The binder covered a surface of a bacterial gamma-glutamylcyclotransferase AIG2-like domain-containing protein formed mainly by helices and neighbouring loops. Two of its helices lay across a largely nonpolar patch with charged edges, and its C-terminal tail reached a loop near the start of the target chain.

Target sequence: MRHLFAYGTLRWNLLPEAYRPRPLPGVNPPATDPATPPLWNAETFPGLLQAVCQRLSYAGTGRVAGRLYDLGSYPGAVLGSQPVHTIVGDVYLLPPDPAVLVSLDAYEDYDPRYPERSLFRRVPVTVTLEDGRHLDCWMYEYHRDVSQAPPIPGGDYVEHWRWNIAGIKATGAQAV

Starting binder sequence: SDEEFQRGVIFYLYDRYGEELRPDVEAAIEELDELYENGTPEEIEDAYRRGLRRLLRKAREVAAKKGIPPPEPLGV

Folding the sequences together gives this model.
């Protein structure tokens, strides 16, 4: 399995422009919205994530069945068996060596020897790409209680970030 | 290379969280350096995983003591 489904803080449109993984040949990058600033700026983007993103290539955008939750500083995905809810994500091609996944495992607090202790679990998922292809990807599923976490409507963290920024601007304008 | 990537991650944590990580950085690098020459890919992966987990645990301790942001899961 050579692909990563990223639904959260590594979404292509949330990355600083300099660190956005290049599209594979024949793949168009995601549409950009210039009114939506990236989640990360180049000066605060962690050096580990800079190194990770430089080893990735963009393979497409797609969906999986499940629900996305707002955990404050980051989102968490919980897979579902019913397509009532979907999660939107970007698919990246991983390099052949395991170092990128091992690094992400450690930062996502996933230990394959003790999955029941892990904050996230790296699980296989079948992604439906926007072009209609199906692709088996790695994904980090959240494995803590979500009963008190707000769900993200539509399952798209980029859209969620855009709405949060729009809400901040509207509140500021009203205060003037 | 894979070797350059793994070293880069380890030294990033040292640069960010400081001298308190030095013993763990030296131990991880020493083990990896031996395995780069004489180890299997599986042995290298296991050593990197173990070393990185130990460094992240120490980095969280240092961050708490210094009042700086810890490394945290990113919800990628």
């Amino acid at each position: 399995m050579r692909h990563l489904f990223a639904y959260g803080t590594l979404r292509w449109n949330l990355l600083p422009e300099a660190y956005r993984p290049r599209p594979l040949p024949g793949v168009n990058p995601p549409a950009t919205d210039p009114a939506t600033p990236p989640l990360w700026n180049a000066e605060t983007f962690p050096g580990l994530l800079q190194a990770v993103c430089q080893r990735l290539s963009y393979a497409g955008t797609g969906r999986v069945a499940g629900r996305l939750y707002d955990l404050g500083s980051y989102p968490g995905a919980v897979l579902g068996s019913q397509p009532v809810h979907t999660i939107v994500g970007d698919v990246y091609l991983l390099p052949p060596d395991p170092a990128v996944l091992v690094s992400l495992d450690a930062y996502e607090d996933y230990d394959p020897r003790y999955p029941e202790r892990s904050l996230f679990r790296r699980v296989p998922v079948t992604v439906t790409l926007e072009d209609g292809r199906h692709l088996d990807c790695w994904m980090y599923e959240y494995h803590r209680d979500v009963s008190q976490a707000p769900p993200i409507p539509g399952g798209d963290y980029v859209e969620h970030w855009r709405w949060n920024i729009a809400g901040i601007k509207a509140t500021g304008a009203q205060a003037v | 290379s894979d070797e350059e990537f793994q070293r880069g991650v380890i030294f990033y944590l040292y640069d960010r969280y400081g001298e308190e990580l030095r013993p763990d950085v030296e131990a991880a690098i020493e083990e990896l350096d031996e395995l780069y020459e004489n180890g299997t890919p599986e042995e290298i992966e296991d050593a990197y995983r173990r070393g990185l987990r130990r460094l992240l645990r120490k980095a969280r301790e240092v961050a708490a003591k210094k009042g700086i942001p810890p490394p945290e899961p990113l919800g990628v």

No experimental measurements were used, so all structures and binding effects are computational predictions. Each variant was compared with its parent, the best design up to that point. Swaps always refer to the binder.

## Variant 1

Phenylalanine 5, in the first helix, was changed to leucine. Its ring had rested on target Ala51, Val52, Arg55, Ala99, Val100 and Ser103. With this swap applied, predicted binding was reduced, and the parent was kept. Leucine no longer reached target Val52 or Ser103, suggesting that it filled this broad patch less completely.

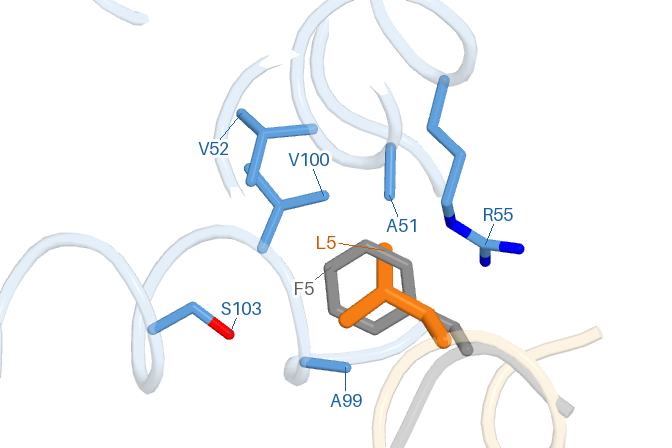
Phenylalanine 5 to leucine near target Val52 and Ser103, with the old side chain gray, the new one orange and target residues blue. Only one of the repeated predictions is pictured each time, with dashes for its possible hydrogen bonds; the description keeps to bonds found in a majority of the models.

## Variant 2

Glutamate 72, in the tail, was changed to arginine. It had only grazed target Ser73, Tyr74 and Tyr107. Introducing arginine left predicted binding about the same, and the swap was not retained. Arginine leaned on target Ser73 but formed no salt bridge, so charge probably mattered little here.

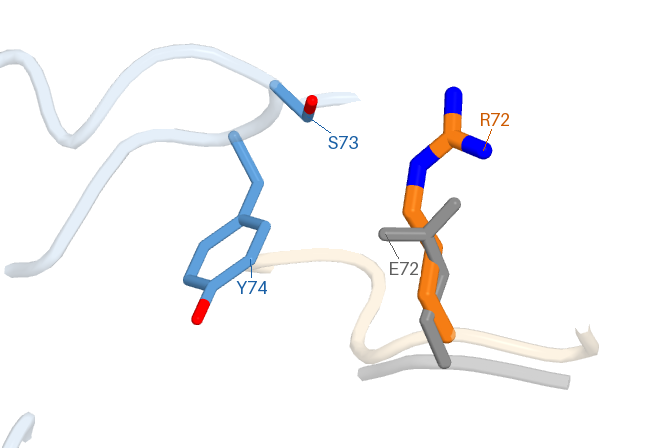
Glutamate 72 to arginine beside target Ser73 and Tyr74.

## Variant 3

Serine 1 was changed to glutamine and valine 76 to leucine. The N-terminal serine had brushed target Arg55. The C-terminal valine had packed against target Leu10, Glu108 and Tyr140, with backbone hydrogen bonds to Tyr7 and Gly8. This variant's modelled binding was weaker than the parent's, and it was dropped. Leu76 kept those contacts and also reached target Leu104, while Gln1 remained peripheral. The larger terminal residue may have crowded its pocket, although neither swap was isolated.

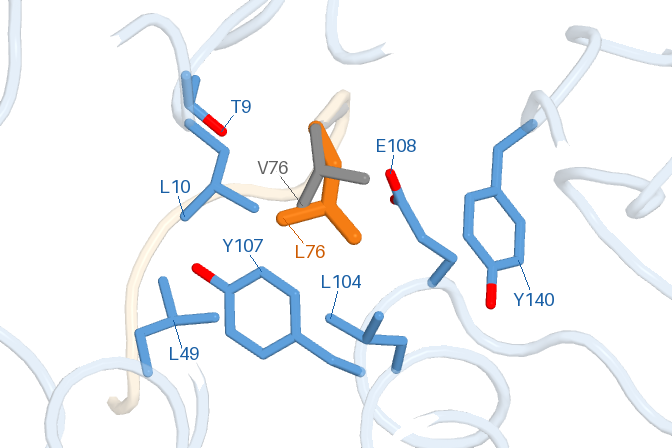
Valine 76 to leucine among target Leu10, Leu104, Glu108 and Tyr140.

## Variant 4

Serine 1 was changed to aspartate and arginine 57, in the third helix, to glutamate. Ser1 had skimmed target Arg55, and Arg57 had no stable target contact. The effect on predicted binding was favorable, and this variant became the parent. Neither new side chain engaged the target closely, though binder Val76 gained a backbone hydrogen bond to target Glu108. The added negative charge may have helped, but the contacts offered no clear explanation.

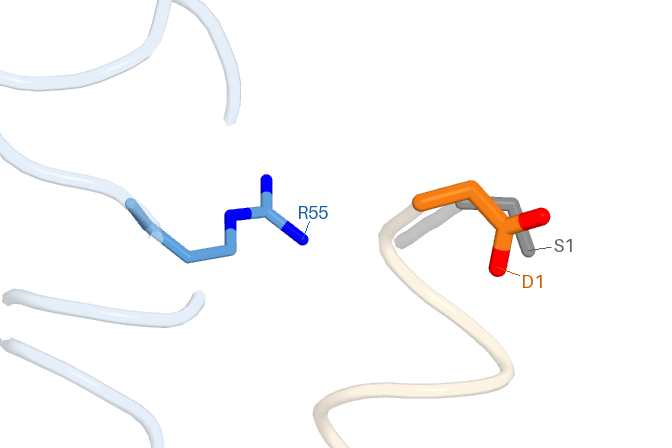
Serine 1 to aspartate near target Arg55.

## Variant 5

Aspartate 1, at the fringe of target Arg55, was changed to glutamine. The variant's computed grip was no tighter or looser than before, so Asp1 stayed. Glutamine made the same glancing contact. A negative charge here thus seemed unnecessary, which pointed indirectly to Glu57 for the gain in variant 4 and to Leu76 for the loss in variant 3.

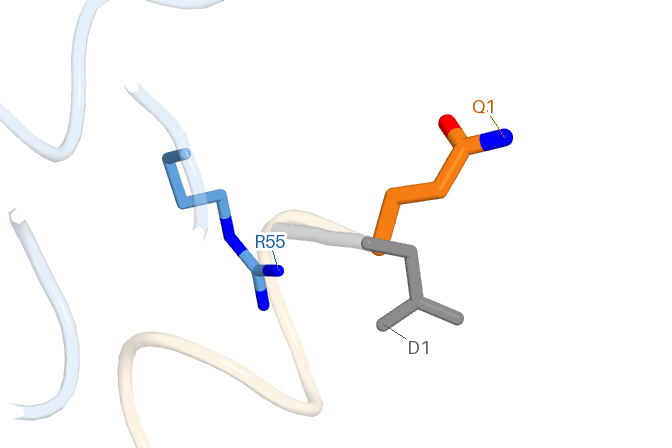
Aspartate 1 to glutamine near target Arg55.

## Variant 6

Glycine 75 was changed to leucine and valine 76 to methionine. The glycine backbone had hydrogen-bonded to target Thr9 and Glu108, while valine had occupied the pocket at target Leu10 and Tyr140. With both swaps applied, predicted binding was greatly reduced, and they were discarded. The variant could not be placed reliably on the target. Glycine lets a backbone approach closely and bend sharply, so added bulk at either position may have kept the tail from seating.

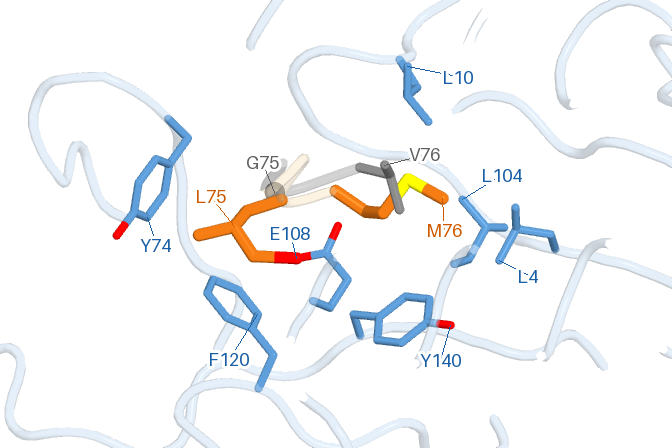
Glycine 75 to leucine and valine 76 to methionine, with target Leu10, Glu108 and Tyr140.

## Variant 7

Glutamate 3, a first-helix residue with no lasting target contact, was changed to arginine. Introducing the opposite charge left modelled binding essentially intact, and the parent was unchanged. Arginine also stayed clear of the target, which probably explained the tolerance.

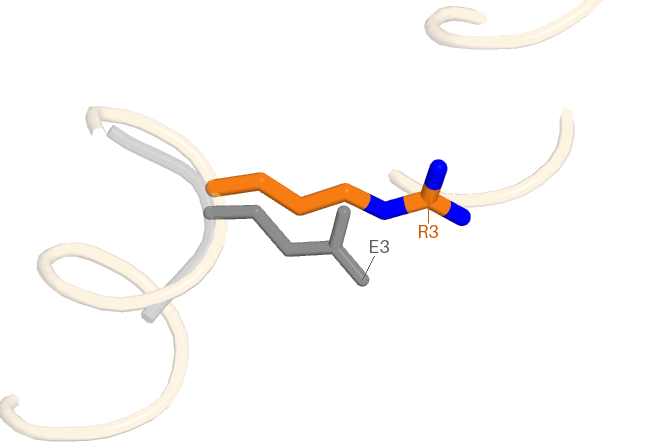
Glutamate 3 to arginine, with no target residue close enough to draw.

## Variant 8

Phenylalanine 11 was changed to glutamine and tyrosine 14 to arginine. Both lay in the first helix without consistently touching the target. This variant's predicted binding was stronger than the parent's, and both swaps were carried forward. The new residues also stayed off the interface. Elsewhere, binder Tyr12 regained contact with target Leu48, and Val76 traded target Tyr140 for Ala6. Polar, helix-friendly residues may have suited these positions better than aromatic rings, but their separate contributions were unknown.

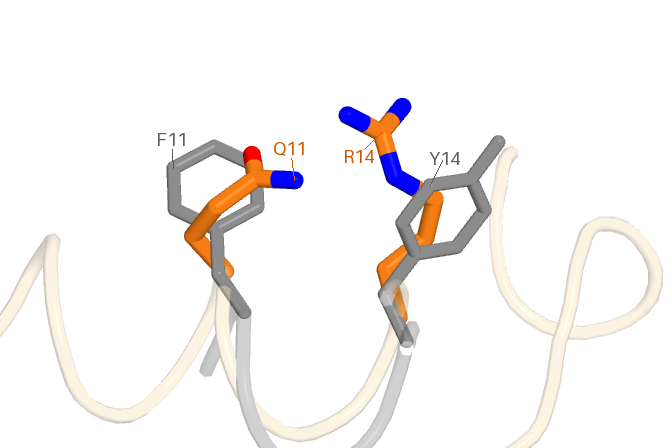
Phenylalanine 11 to glutamine and tyrosine 14 to arginine, with no target residue in drawing range.

## Variant 9

Arginine 14 was changed to lysine and lysine 65, in the third helix, to arginine. Neither had engaged the target. The effect on computed binding was neutral, and the parent stood. Both swaps preserved charge and added no contacts, consistent with positions that accepted either basic residue.

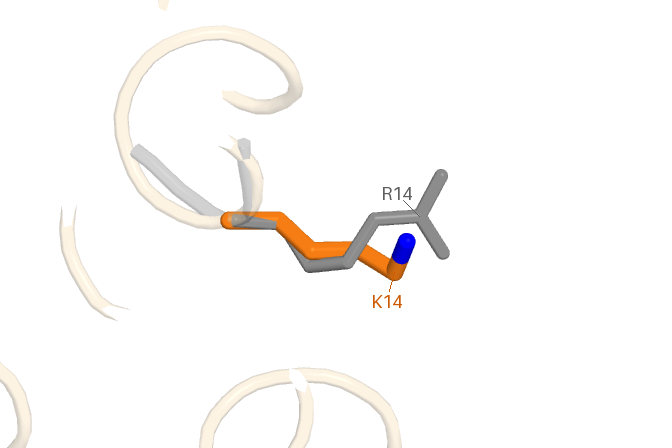
Arginine 14 to lysine, with no target residue nearby.

## Variant 10

Glutamine 6, in the first helix, was changed to tryptophan and valine 76 to methionine. Gln6 had grazed target Ala99, and Val76 had packed against target Ala6, Leu10 and Glu108. The variant's predicted grip was far looser than before, and it was set aside. Tryptophan found no stable contact, while methionine extended to target Leu104 and Tyr140. Every enlargement of residue 76 had now accompanied a loss, suggesting a size limit, though always alongside a second swap.

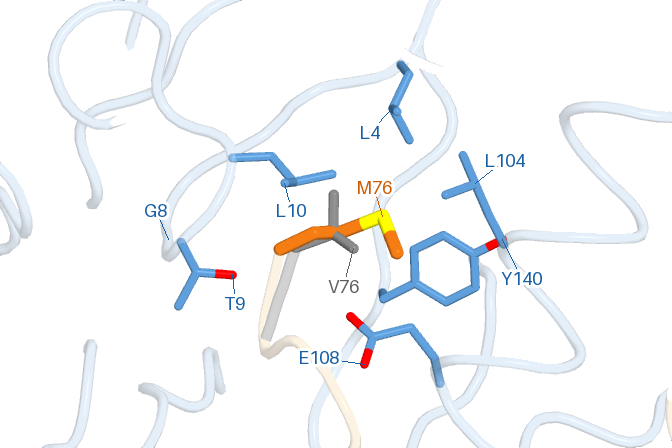
Valine 76 to methionine among target Leu10, Leu104, Glu108 and Tyr140.

## Variant 11

Leucine 74, in the tail, was changed to phenylalanine. It had packed against target Trp40, Leu49 and Tyr107, with backbone hydrogen bonds to Thr9 and Glu108. With phenylalanine in place, modelled binding was reduced, so leucine remained. The hydrogen bonds survived, but the Trp40 contact did not. A rigid, flat ring probably fitted this nonpolar site less well.

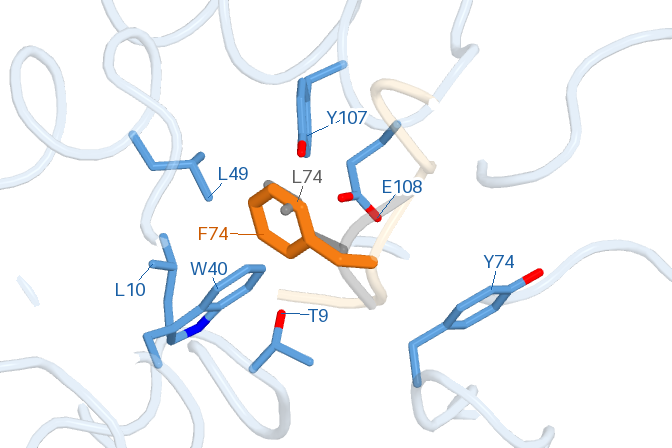
Leucine 74 to phenylalanine near target Trp40, Leu49 and Tyr107.

## Variant 12

Phenylalanine 5 was changed to methionine and proline 73 to histidine. Phe5 had covered the patch around target Val52 and Val100, and Pro73 had rested on target Tyr74 and Leu119. Introducing the pair lowered predicted binding, and neither was kept. Methionine touched the same residues as the ring, and histidine added target Glu108, so lost contacts did not account for the result. Either swap may have given up useful rigidity.

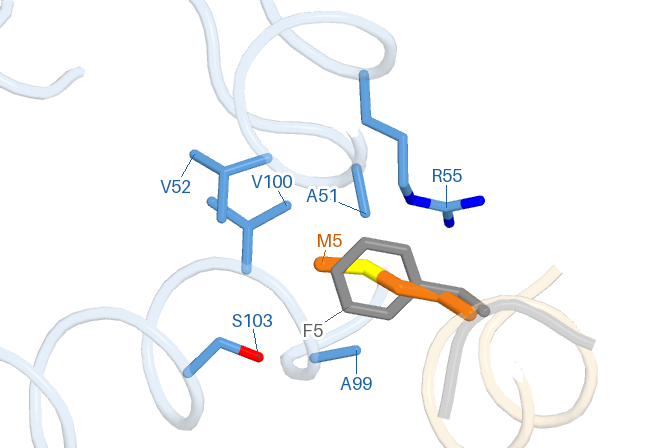
Phenylalanine 5 to methionine against target Ala51, Val52, Arg55 and Val100.

## Variant 13

Glutamine 6, which lightly touched target Ala99, was changed to valine. This variant's computed binding was stronger than the parent's, and it became the new parent. Valine also only brushed Ala99. A compact nonpolar group may have suited the rim of this nonpolar patch, but no new contact confirmed that.

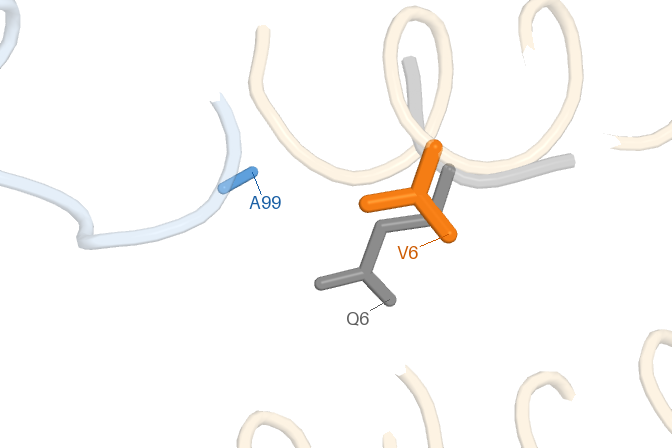
Glutamine 6 to valine beside target Ala99.

## Variant 14

Tyrosine 48 was changed to valine and arginine 53 to glycine, both in the third helix. Tyr48 had packed against target Ala99 and Val102 and hydrogen-bonded to Ser103, while Arg53 had formed a salt bridge with target Asp111. The effect on predicted binding was strongly detrimental, and the parent was retained. Valine reached only target Val102, and glycine made no contact. The lost packing and polar interactions were likely causes, and glycine may also have weakened the helix.

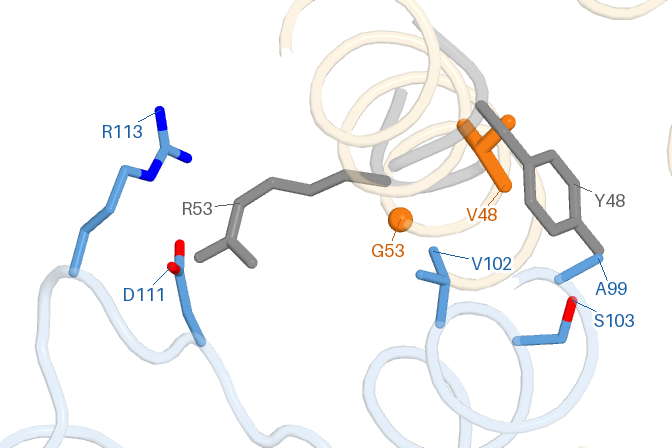
Tyrosine 48 to valine and arginine 53 to glycine, opposite target Val102, Ser103 and Asp111.

## Variant 15

Leucine 74 was changed to phenylalanine and glycine 75 to glutamate. Both backbones had hydrogen-bonded to target Thr9 and Glu108, and the leucine had contacted target Leu49 and Tyr107. The variant's modelled grip was much looser than before, and it was rejected. No dependable bound arrangement emerged. Phe74 alone had cost less in variant 11, which implicated Glu75, probably through its bulk and a negative charge close to target Glu108.

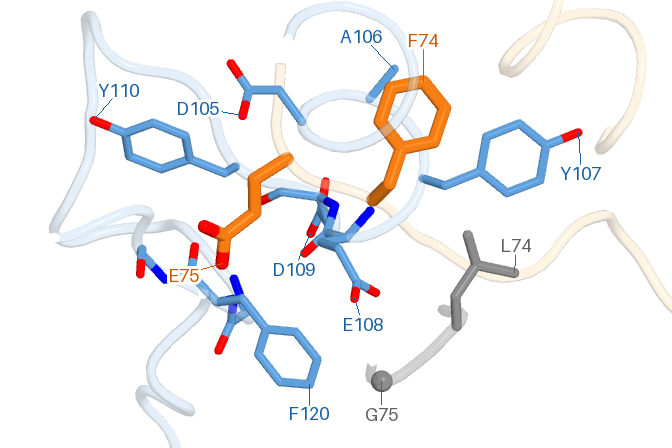
Leucine 74 to phenylalanine and glycine 75 to glutamate near target Tyr107 and Glu108.

## Variant 16

Leucine 74, seated against target Leu49 and Tyr107, was changed to arginine. With this swap applied, predicted binding was reduced, and the parent stayed. Arginine touched target Trp40 and hydrogen-bonded to Tyr107, but lost the Leu49 contact and the backbone bond to Glu108. Like phenylalanine, it seemed to match the site less well than the smaller, branched leucine.

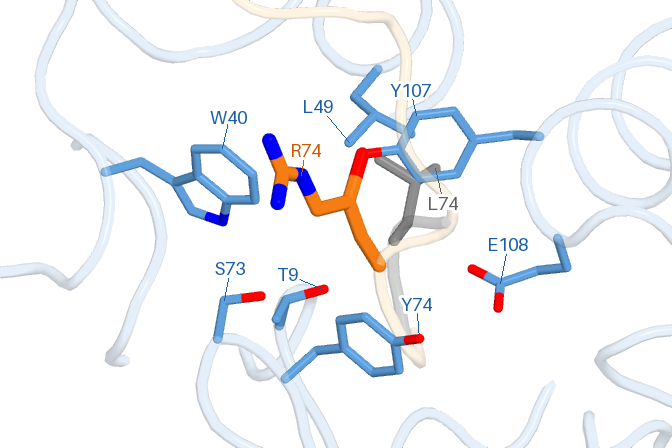
Leucine 74 to arginine among target Trp40, Leu49, Tyr107 and Glu108.

## Variant 17

Aspartate 1 was changed to serine and leucine 52, in the third helix, to phenylalanine. Asp1 had skimmed target Arg55, and Leu52 had packed against target Ser103 and Ala106. Introducing these swaps sharply lowered computed binding, and both were dropped. Ser1 made a backbone hydrogen bond to Arg55. Phe52 shifted from target Ala106 to Val102, and binder Tyr48 lost its hydrogen bond to Ser103. Since position 1 had tolerated change, the bulky ring between the helices was the likelier cause.

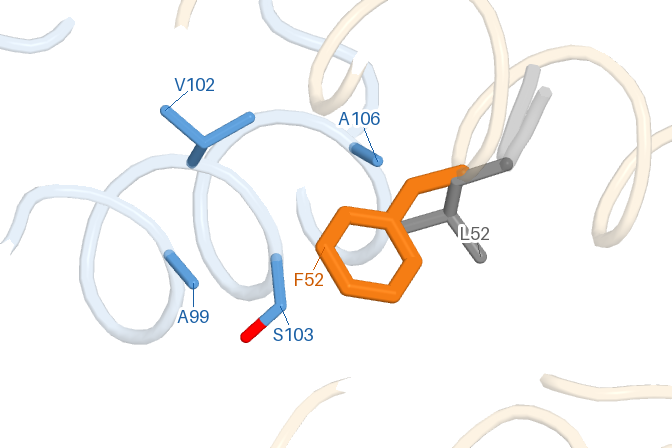
Leucine 52 to phenylalanine against target Val102, Ser103 and Ala106.

## Variant 18

Aspartate 1 was changed to tryptophan and tyrosine 48 to glutamate. Asp1 had lain at the edge of target Arg55, while Tyr48 had contacted target Ala99, Val102 and Ser103. This variant's predicted binding was far weaker than the parent's, and it was not kept. Tryptophan rested on target Pro98, but glutamate barely reached Val102, and binder Arg53 lost its salt bridge. As in variant 14, removing the tyrosine probably left the patch poorly covered, although neither variant isolated that change.

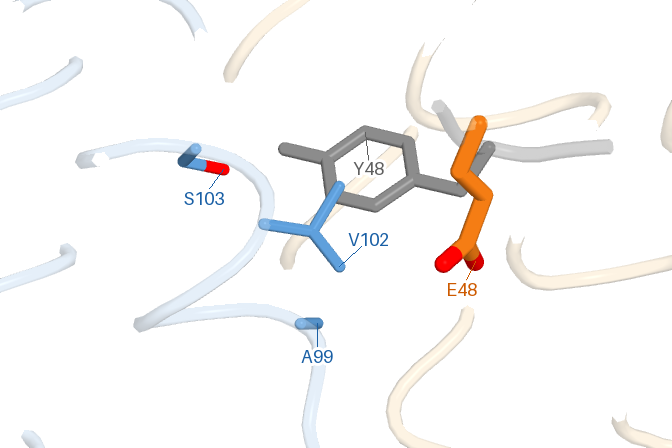
Tyrosine 48 to glutamate near target Ala99, Val102 and Ser103.

## Final design and target preferences

The best design was variant 13, which carried Asp1, Val6, Gln11, Arg14 and Glu57.

Final binder sequence: DDEEFVRGVIQYLRDRYGEELRPDVEAAIEELDELYENGTPEEIEDAYRRGLRRLLEKAREVAAKKGIPPPEPLGV

Its interface was modelled with confidence, and its predicted binding was far better than that of the starting design. All five swaps lay at the rim of the interface or away from it.

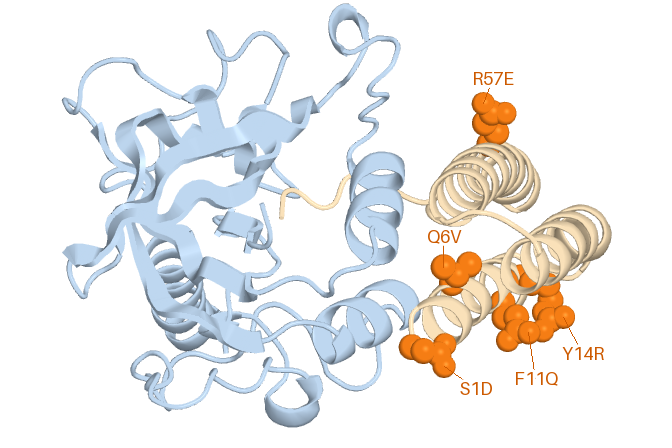
The final complex, with the target pale blue, the binder pale orange and side chains differing from the start as orange spheres.

On the binder's helices, the predictions favored an aromatic Phe5 over target Val52 and Val100, Tyr48 for both packing and a hydrogen bond to target Ser103, and a modestly sized Leu52 against target Ala106. Binder Arg53 paired with target Asp111. Binder Val9, Tyr12 and Leu56 added packing, and Arg49 formed a salt bridge with target Asp105, but these four were never varied.

In the tail, the predictions favored Pro73, a branched nonpolar Leu74, Gly75 and a small Val76, with the last three presenting their backbone to target Tyr7 through Thr9 and to Glu108. Although much of the evidence came from paired swaps, the changes to avoid appeared to be added bulk at positions 52 and 74 to 76, charge at 74 or 75, and loss of the rings at 5 and 48. Predicted gains came instead with a compact nonpolar residue at position 6 and polar or charged residues off the contact face.